# Reading a Minibinder Interface on 2-C-methyl-D-erythritol 2,4-cyclodiphosphate Synthase

Target, the bacterial enzyme 2-C-methyl-D-erythritol 2,4-cyclodiphosphate synthase: MKDIRTGLGYDLHRLEAGRPFILGGIHIPADFGPVGYSDGDALIHAICDAMIGALSLGDIGQHFPDTDPEFKGINSMILLEKTMNLVRKHGYSINNIDSTVILESPRISPYMDPIKESLAGVLGIPADRISVKATTNERVDATGEGRAIAVYTSILLIK

Starting binder, a small helical protein: MDEEEVEYLERRFKAVLVILKFYFEGIKDPKEALEFIELDYKGFLDLFNNQPEELKNNEKVKKWYNKVEKLYKKLKRKVEKKIKKQ

Predicted starting complex, target first:
């Protein structure tokens, strides 16, 4: 039986001076970075959110709550691995991922290839099945003012 | 030994190689480049050291481990020379 499921994920993190900037498991040089209970990797979080949503198992916060000490300061690559195990447990694989990162600064386009390789390594799919795009928010709201990073992710699971 | 576990580690180590090269080539300040190379390398060691002994001793896994070690040592040496010239 061919079973196809779509998932939509979203995550937003405030940016603060002095924090490491981590996106897709890659450290990006910057004077600021996302704030989070974990390492604040908004791209990984949106991907996890999309995967969980596609399985109809709720959202990322239900599976990795910020009230659980196990997840305090956790490397988001571990969350991605756990979520991929859940996808496999339900008999699905990933066909493709499409993410849009909304961010004013730093410029992340030079890091797209290493980001895709990082994600592909955990997910077990070719890097060309992962699309990561960046845009600004035209200086509108917190993301447009450079105070936050937001990520939308669409995913297709197949069985 | 599960072939999927070996293939997983091969993919992860391949990604480490790509990221190490990227930091070396893409970050102009050598002190900053070294910092990010060390972060990536530490993540690689954490990943490898947390695997079962059977996987650590697998010939394909050891081959990729050695590729990462060789590249890391080479890039670290090159970056440290750049730092001394400053």
């Amino acid at each position: 039986m061919k079973d196809i499921r779509t998932g939509l994920g979203y995550d937003l993190h405030r940016l603060e001076a002095g924090r490491p900037f981590i996106l897709g498991g890659i450290h990006i040089p910057a004077d600021f970075g996302p704030v989070g209970y974990s390492d604040g990797d908004a791209l990984i979080h949106a991907i996890c959110d999309a995967m969980i949503g596609a399985l109809s198992l709720g959202d990322i916060g239900q599976h990795f709550p910020d009230t659980d000490p196990e997840f305090k300061g956790i490397n988001s690559m571990i969350l991605l691995e756990k979520t991929m195990n859940l996808v496999r447990k339900h008999g699905y694989s990933i066909n493709n991922i499409d993410s849009t990162v909304i961010l004013e600064s730093p410029r992340i386009s030079p890091y797209m290839d290493p980001i895709k390789e990082s994600l592909a390594g955990v997910l077990g799919i070719p890097a060309d099945r992962i699309s990561v795009k960046a845009t600004t928010n035209e200086r509108v709201d917190a993301t447009g003012e450079g105070r936050a990073i937001a990520v939308y992710t669409s995913i297709l699971l197949i069985k | 030994m599960d072939e999927e576990e070996v293939e997983y580690l091969e993919r992860r180590f391949k990604a480490v190689l790509v990221i190490l090269k990227f930091y070396f080539e893409g970050i102009k300040d050598p002190k900053e480049a070294l910092e990010f190379i060390e972060l990536d390398y530490k993540g690689f060691l954490d990943l490898f050291n947390n695997q079962p002994e059977e996987l650590k001793n697998n010939e394909k896994v050891k081959k990729w481990y050695n590729k990462v070690e060789k590249l890391y040592k080479k890039l670290k040496r090159k970056v440290e020379k750049k730092i001394k010239k400053q």

## The site

The target works in the bacterial pathway that makes isoprenoid building blocks. The binder covers three neighboring areas of it: the loop from G25 to A30, a greasy patch formed by P110, Y111 and P114, and a helical stretch from E117 to L123, with the target's E81 and R88 close by.

Two binder helices do the work. Along helix 1, Y8, R11 and R12 sit near the target's E81, G121 and V122. A15 and V18 rest against E117, I19 meets I26, F22 fills the greasy patch, and Y23 hydrogen-bonds to the backbone of H27. On helix 2, E32, F36 and L39 cover the loop from H27 to P29.

The structures and binding effects described here are all computed predictions; nothing has been measured. Each variant is built on the parent sequence, the best design so far, and replaces it only if it is predicted to bind better.

## Helix 1 against E117, and L39 over H27

True or false: with R11K, A15F and L39V, the binder no longer binds the target as well as the parent sequence. True; it is predicted to bind far less well, so the parent stays. In the parent, R11 hydrogen-bonds to the backbone of the target's G121 and lies near R88, a like charge. A15 touches E117, and L39 covers H27. The variant has no reliable modelled pose, so its new contacts can't be read. One possible reason is that phenylalanine is too bulky for the place a small alanine held, but the three mutations came together and can't be separated.

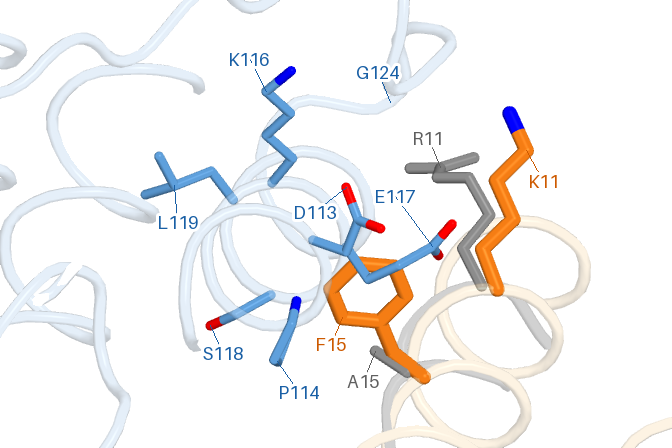
R11K and A15F, laid onto the earlier design's pose, with the old side chains in gray, the new ones in orange and target residues including R11's neighbor G124, E117 and S118 in blue. Dashes in these pictures mark polar contacts in a single prediction; the text follows the consensus of the predictions, so the two can differ.

Does the Y8F, F22Y and E32R variant outperform the parent sequence at binding? No, it is predicted to underperform, and the parent is kept. Y8 lies against the target's E81 and V122, F22 against P110, Y111 and P114, and E32 against P29. None of these contacts can be traced in the variant, whose predicted placement is too uncertain. F22Y adds a polar hydroxyl to a side chain surrounded by greasy ones, which may cost something, though Y8F and E32R could matter as much.

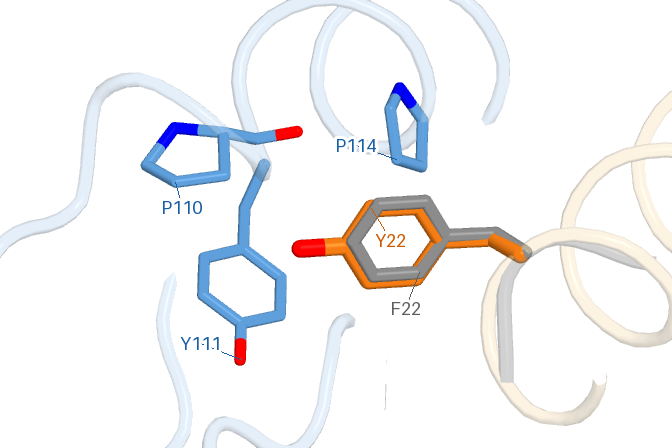
F22Y, laid onto the earlier design's pose, beside the target's P110, Y111 and P114.

If we make I19M and L39V, do we lose affinity? Yes, predicted affinity falls a long way, and the parent sequence is unchanged. I19 contacts the target's I26 and L39 contacts H27, so both mutations fall on the loop side of the interface. Both new side chains are still greasy, so polarity is not the issue. Valine is smaller than leucine and may cover H27 less well. The pose is too unsure to test that idea, or to say what I19M contributes.

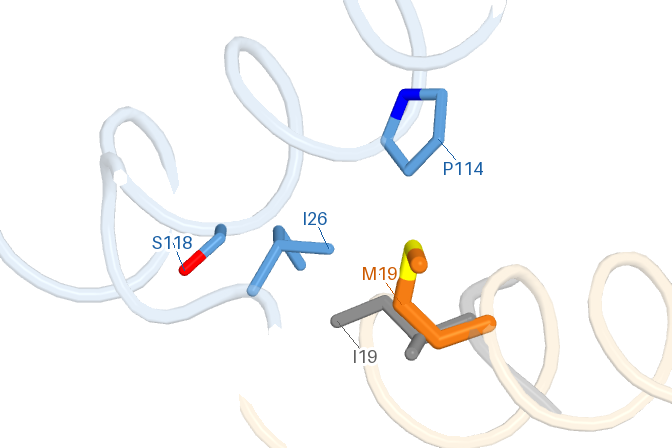
I19M, laid onto the earlier design's pose, near the target's I26, P114 and S118.

Will Y8F, A15S and L39F let the binder engage the target more strongly? No, far less strongly, by prediction, and these mutations are dropped. Y8 starts against E81 and V122 of the target, A15 against E117, and L39 against H27. Phenylalanine at position 8 keeps the ring but loses the hydroxyl, the tyrosine's only means of hydrogen-bonding through its side chain. That may matter beside a charged glutamate. The model settles on no dependable pose, and the serine and the larger ring at position 39 are equally open to suspicion.

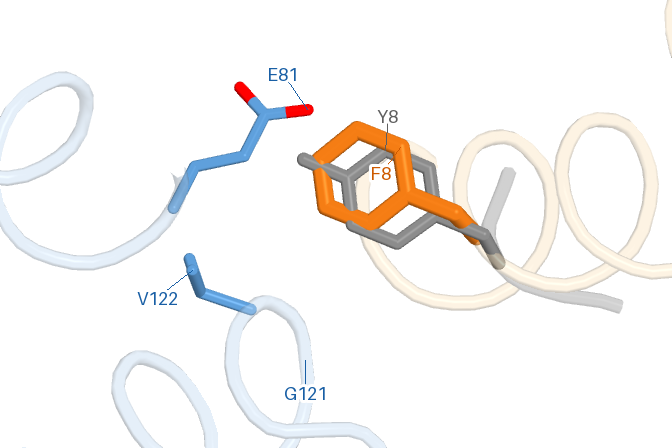
Y8F beside the target's E81, G121 and V122.

## From the E81 end to the loop

Rate Y8F, V16Y and L45E: helps, hurts, or neutral? Hurts, and badly, according to the prediction; the parent sequence carries on. Only Y8 has a steady contact with the target, at E81 and V122. V16 on helix 1 and L45 on helix 2 have none, so any harm from them would have to be indirect, perhaps through the binder's own fold. L45E, for instance, swaps a greasy side chain for a charged one. With no clear pose for the variant, the blame can't be divided.

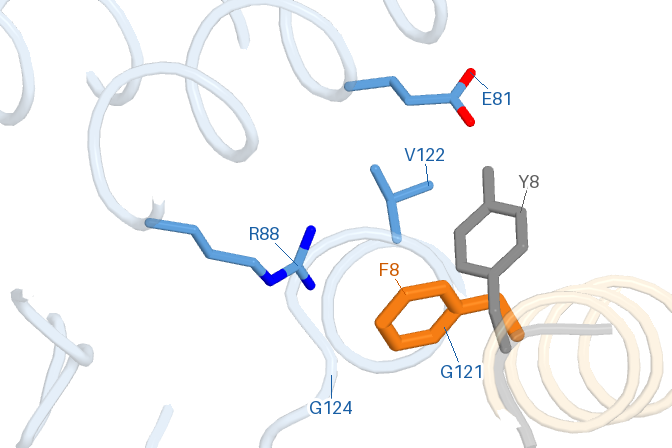
Y8F with the target's E81, R88, G121, V122 and G124.

What happens to affinity for the target when L39N and K62Q are introduced into the binder? Predicted affinity falls, and the parent is retained. L39 rests on the target's H27, while K62, on helix 4, has no steady contact with the target. Asparagine is smaller than leucine and polar, so it probably gives H27 a poorer greasy cover. That makes L39N the likelier cause, but K62Q was not tested apart from it, and the variant's own contacts remain unclear.

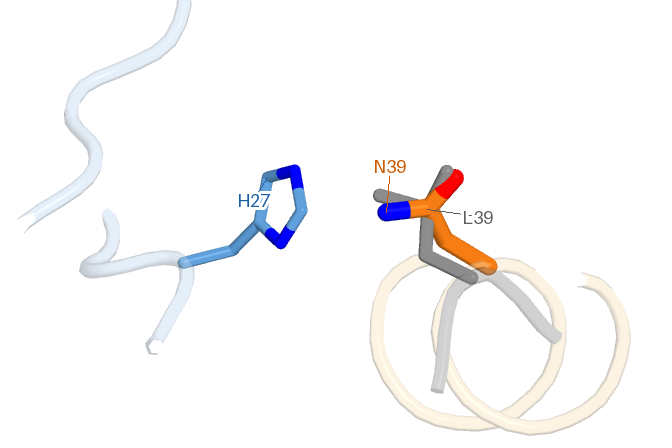
L39N beside the target's H27.

True or false: with Y8D, R11A and R12Y, the binder no longer binds the target as well as the parent sequence. True; the prediction is for much weaker binding, and none of the three is kept. This variant rewrites one end of helix 1. Y8 touches the target's E81 and V122, R11 hydrogen-bonds to the backbone of G121, and R12 lies on G121 and V122. Y8D sets a negative charge near the negative E81, where repulsion is a reasonable suspicion. R11A also removes a side chain that can hydrogen-bond, and no pose is firm enough to weigh one loss against another.

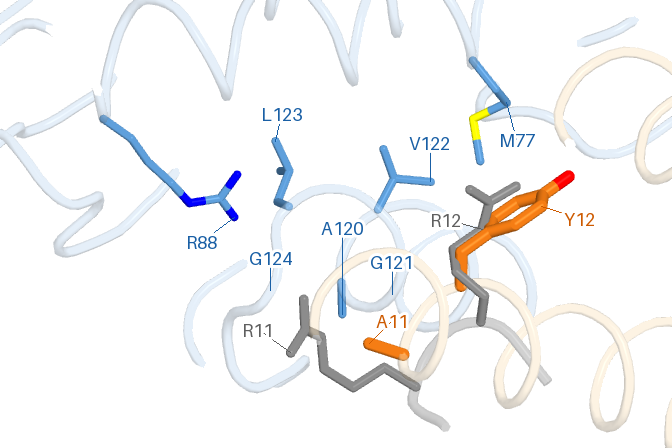
R12Y and R11A near target residues including R88, G121, V122 and G124.

Does the F22D, E32Q and F36H variant outperform the parent sequence at binding? No, it is predicted to underperform by a wide margin, so the parent remains. F22 sits among the target's P110, Y111 and P114, F36 lies across H27, I28 and P29, and E32 touches P29. F22D exchanges a greasy ring for a small charged group in a greasy patch, a poor match on polarity alone. F36H may add to the damage. The interface isn't modelled with enough certainty to show how much each one does.

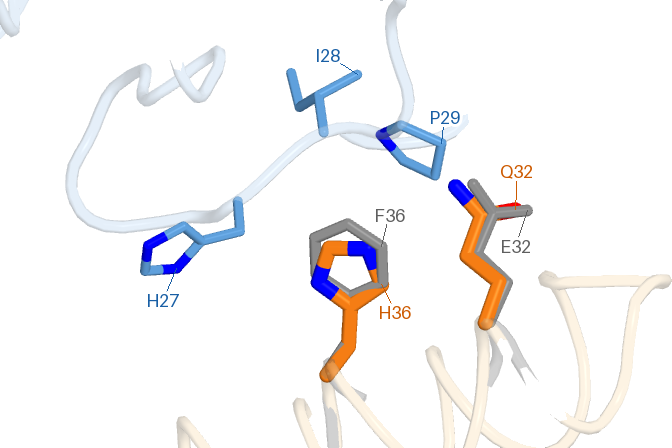
F36H and E32Q, laid onto the earlier design's pose, over the target's H27, I28 and P29.

If we make R11K, A15L and Y23H, do we lose affinity? Yes, the predicted loss is large, and the parent sequence stands. R11 and Y23 both use their side chains to hydrogen-bond to the target's backbone, at G121 and H27 respectively, while A15 touches E117. Histidine can still hydrogen-bond, but it is smaller than tyrosine and may fail to reach H27. That remains a guess, because the predicted pose is unreliable and the other two mutations are also at contact positions.

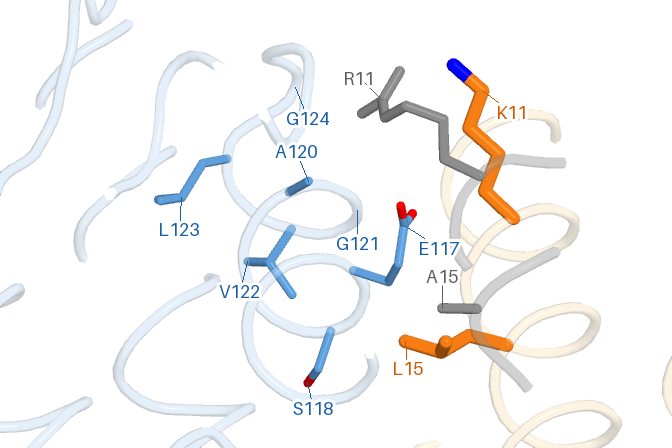
R11K and A15L near target residues including E117, S118, G121 and G124.

## The greasy patch, and helix 1 at E117

Will F22L, E32I and F36I let the binder engage the target more strongly? No, much less strongly in the model, and the parent does not change. F22 meets P110, Y111 and P114 of the target; F36 meets H27, I28 and P29; E32 meets P29. All the replacements are greasy, so greasiness alone does not seem to be enough. Two aromatic rings are lost, and their broad, flat faces may be what suits the prolines. The variant's contacts can't be resolved, and E32I might also play a part.

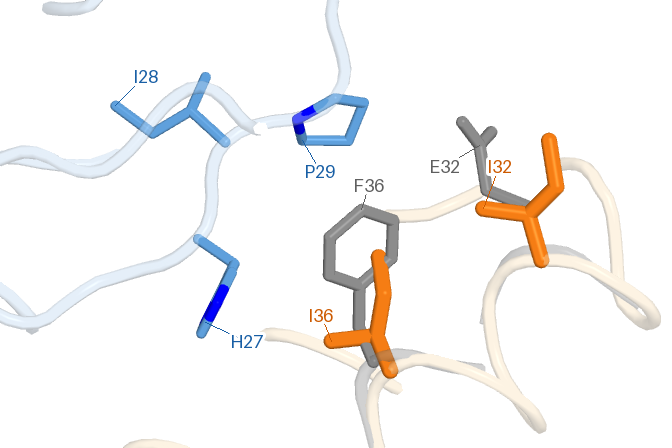
F36I and E32I, laid onto the earlier design's pose, over the target's H27, I28 and P29.

Rate A15V and G43S: helps, hurts, or neutral? Helps, and by a large predicted margin; both mutations are carried forward into a new parent sequence. A15 touches the target's E117, and V15 touches both E117 and S118. G43, on helix 2, has no steady contact with the target, and neither does S43. Valine's modest extra bulk probably fills space beside E117 and S118. Elsewhere, I19 gains contact with P114, while R11 no longer rests on G121 and V18 leaves E117. G43S may still help indirectly, so A15V can't take all the credit.

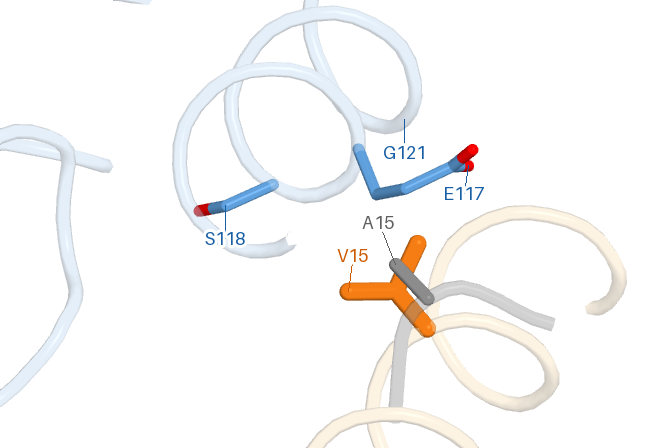
A15V beside the target's E117, S118 and G121.

What happens to affinity for the target when Y8L, R11L and F22L are introduced into the binder? Predicted affinity falls steeply, and the parent with V15 and S43 is kept. In that parent, Y8 hydrogen-bonds to the target's E81 as well as touching V122, R11 hydrogen-bonds to the backbone of G121, and F22 fills the patch at P110, Y111 and P114. Leucine's side chain cannot hydrogen-bond, so both of those polar links must go, a plausible reason for the drop. F22L removes a ring at the same time, and the lack of a dependable pose leaves the shares unknown.

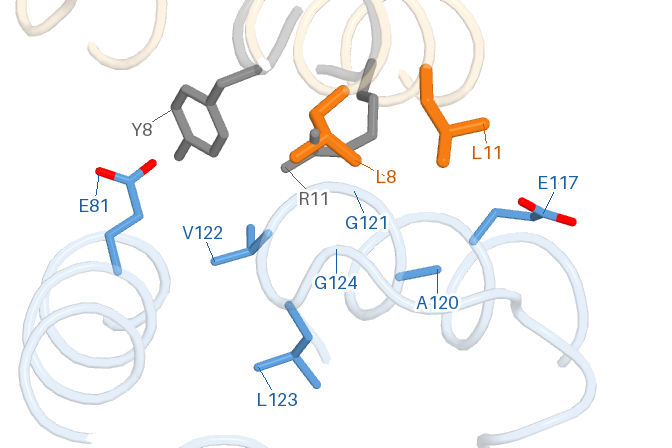
R11L and Y8L near target residues including E81, E117, G121, V122 and G124.

## L39, E117 and the binder's first residues

True or false: with L39K and Y65F, the binder no longer binds the target as well as the parent sequence. True; it is predicted to bind far less well, and the parent is unaltered. L39 covers the target's H27, and Y65, on helix 4, has no steady contact with the target. Lysine puts a positive charge where a greasy side chain had been, which probably suits H27 poorly. Y65F could act through the binder's own packing, and the uncertain pose can't rule that out.

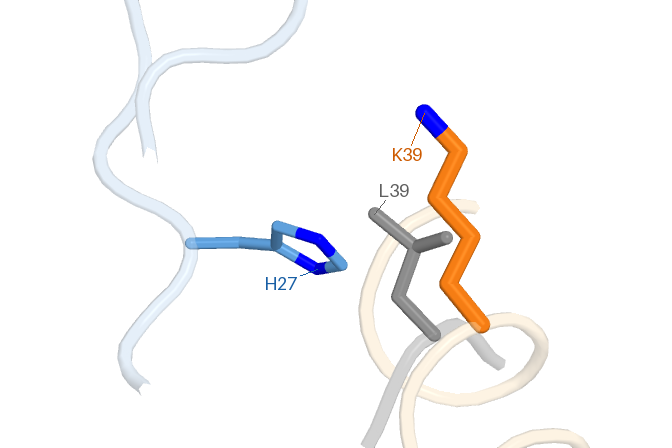
L39K beside the target's H27.

Does the M1P, V18K and I27V variant outperform the parent sequence at binding? Yes, it is predicted to outperform it by far, and all three mutations join V15 and S43 in the new parent. V18 had no steady contact with the target in the previous parent; K18 forms a salt bridge with E117. Opposite charges attract, so this is the most readable reason for the gain. Position 1 makes no steady contact before or after, and position 27 only grazes P29 either way. R11 also regains G121, and Y23 now rests on I26 and H27, while V15 loses S118 and I19 loses P114. The mutations were not tested separately.

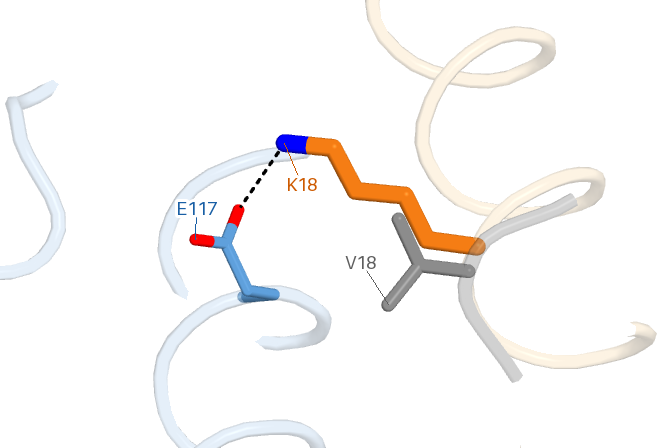
V18K beside the target's E117.

If we make D2T and L17M, do we lose affinity? Yes, some affinity is lost in the prediction, and the parent sequence stays as it is. Neither D2, near the start of the chain, nor L17, on helix 1, has a steady contact with the target, and their replacements have none either. The contacts therefore don't explain the result.

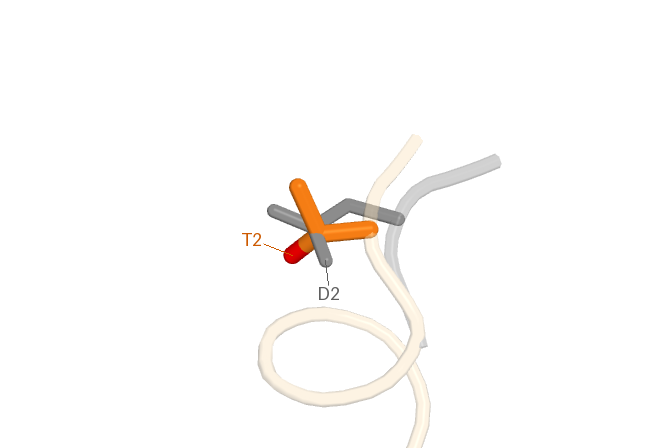
D2T, with no target residue close enough to be drawn.

## The whole complex

The best design overall is the variant that brought in M1P, V18K and I27V on top of A15V and G43S. It is predicted to bind far better than the starting binder. In its modelled interface, R12 also forms a salt bridge with the target's E81.

Final binder: PDEEEVEYLERRFKVVLKILKFYFEGVKDPKEALEFIELDYKSFLDLFNNQPEELKNNEKVKKWYNKVEKLYKKLKRKVEKKIKKQ

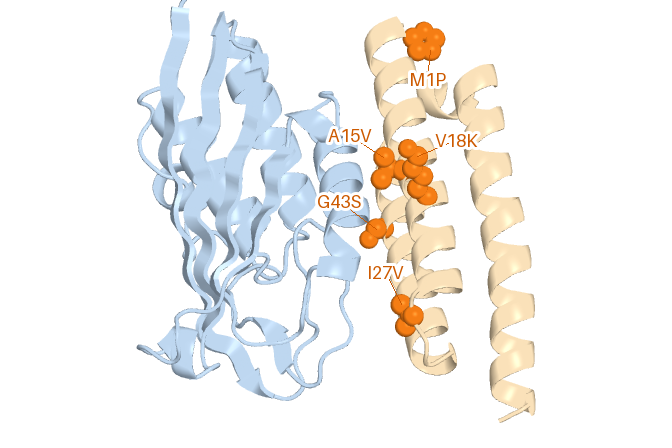
The whole final complex, with the target in pale blue, the binder in pale orange and the side chains that differ from the start as orange spheres.

## What this target wants from a binder

The predictions favor a binder whose helix 1 matches the target's chemistry step by step. Near E81, they favor tyrosine at position 8: every variant with phenylalanine, aspartate or leucine there scores worse, though always alongside other mutations. Arginine at 11 is likewise favored over lysine, alanine and leucine, despite the like charge of R88 nearby.

Beside E117, position 15 seems to want a small, greasy side chain. Valine appears in a gain, while serine, leucine and phenylalanine appear only in losses. A positive charge at position 18 is the clearest lead for pairing with E117, although K18 arrived with two other mutations.

The patch at P110, Y111 and P114 favors phenylalanine at position 22; tyrosine, leucine and aspartate all come with losses. Over the loop, the predictions favor keeping Y23 and F36, and leucine at 39, where valine, phenylalanine, asparagine and lysine all belong to weaker variants. I19 and E32 also look best left alone, on thinner evidence.

What to avoid, then, is negative charge near E81, polar or charged groups in the greasy patch, and large side chains at position 15. Positions that never touch the target deserve care too, since a variant changed only at such places is also predicted to bind less well.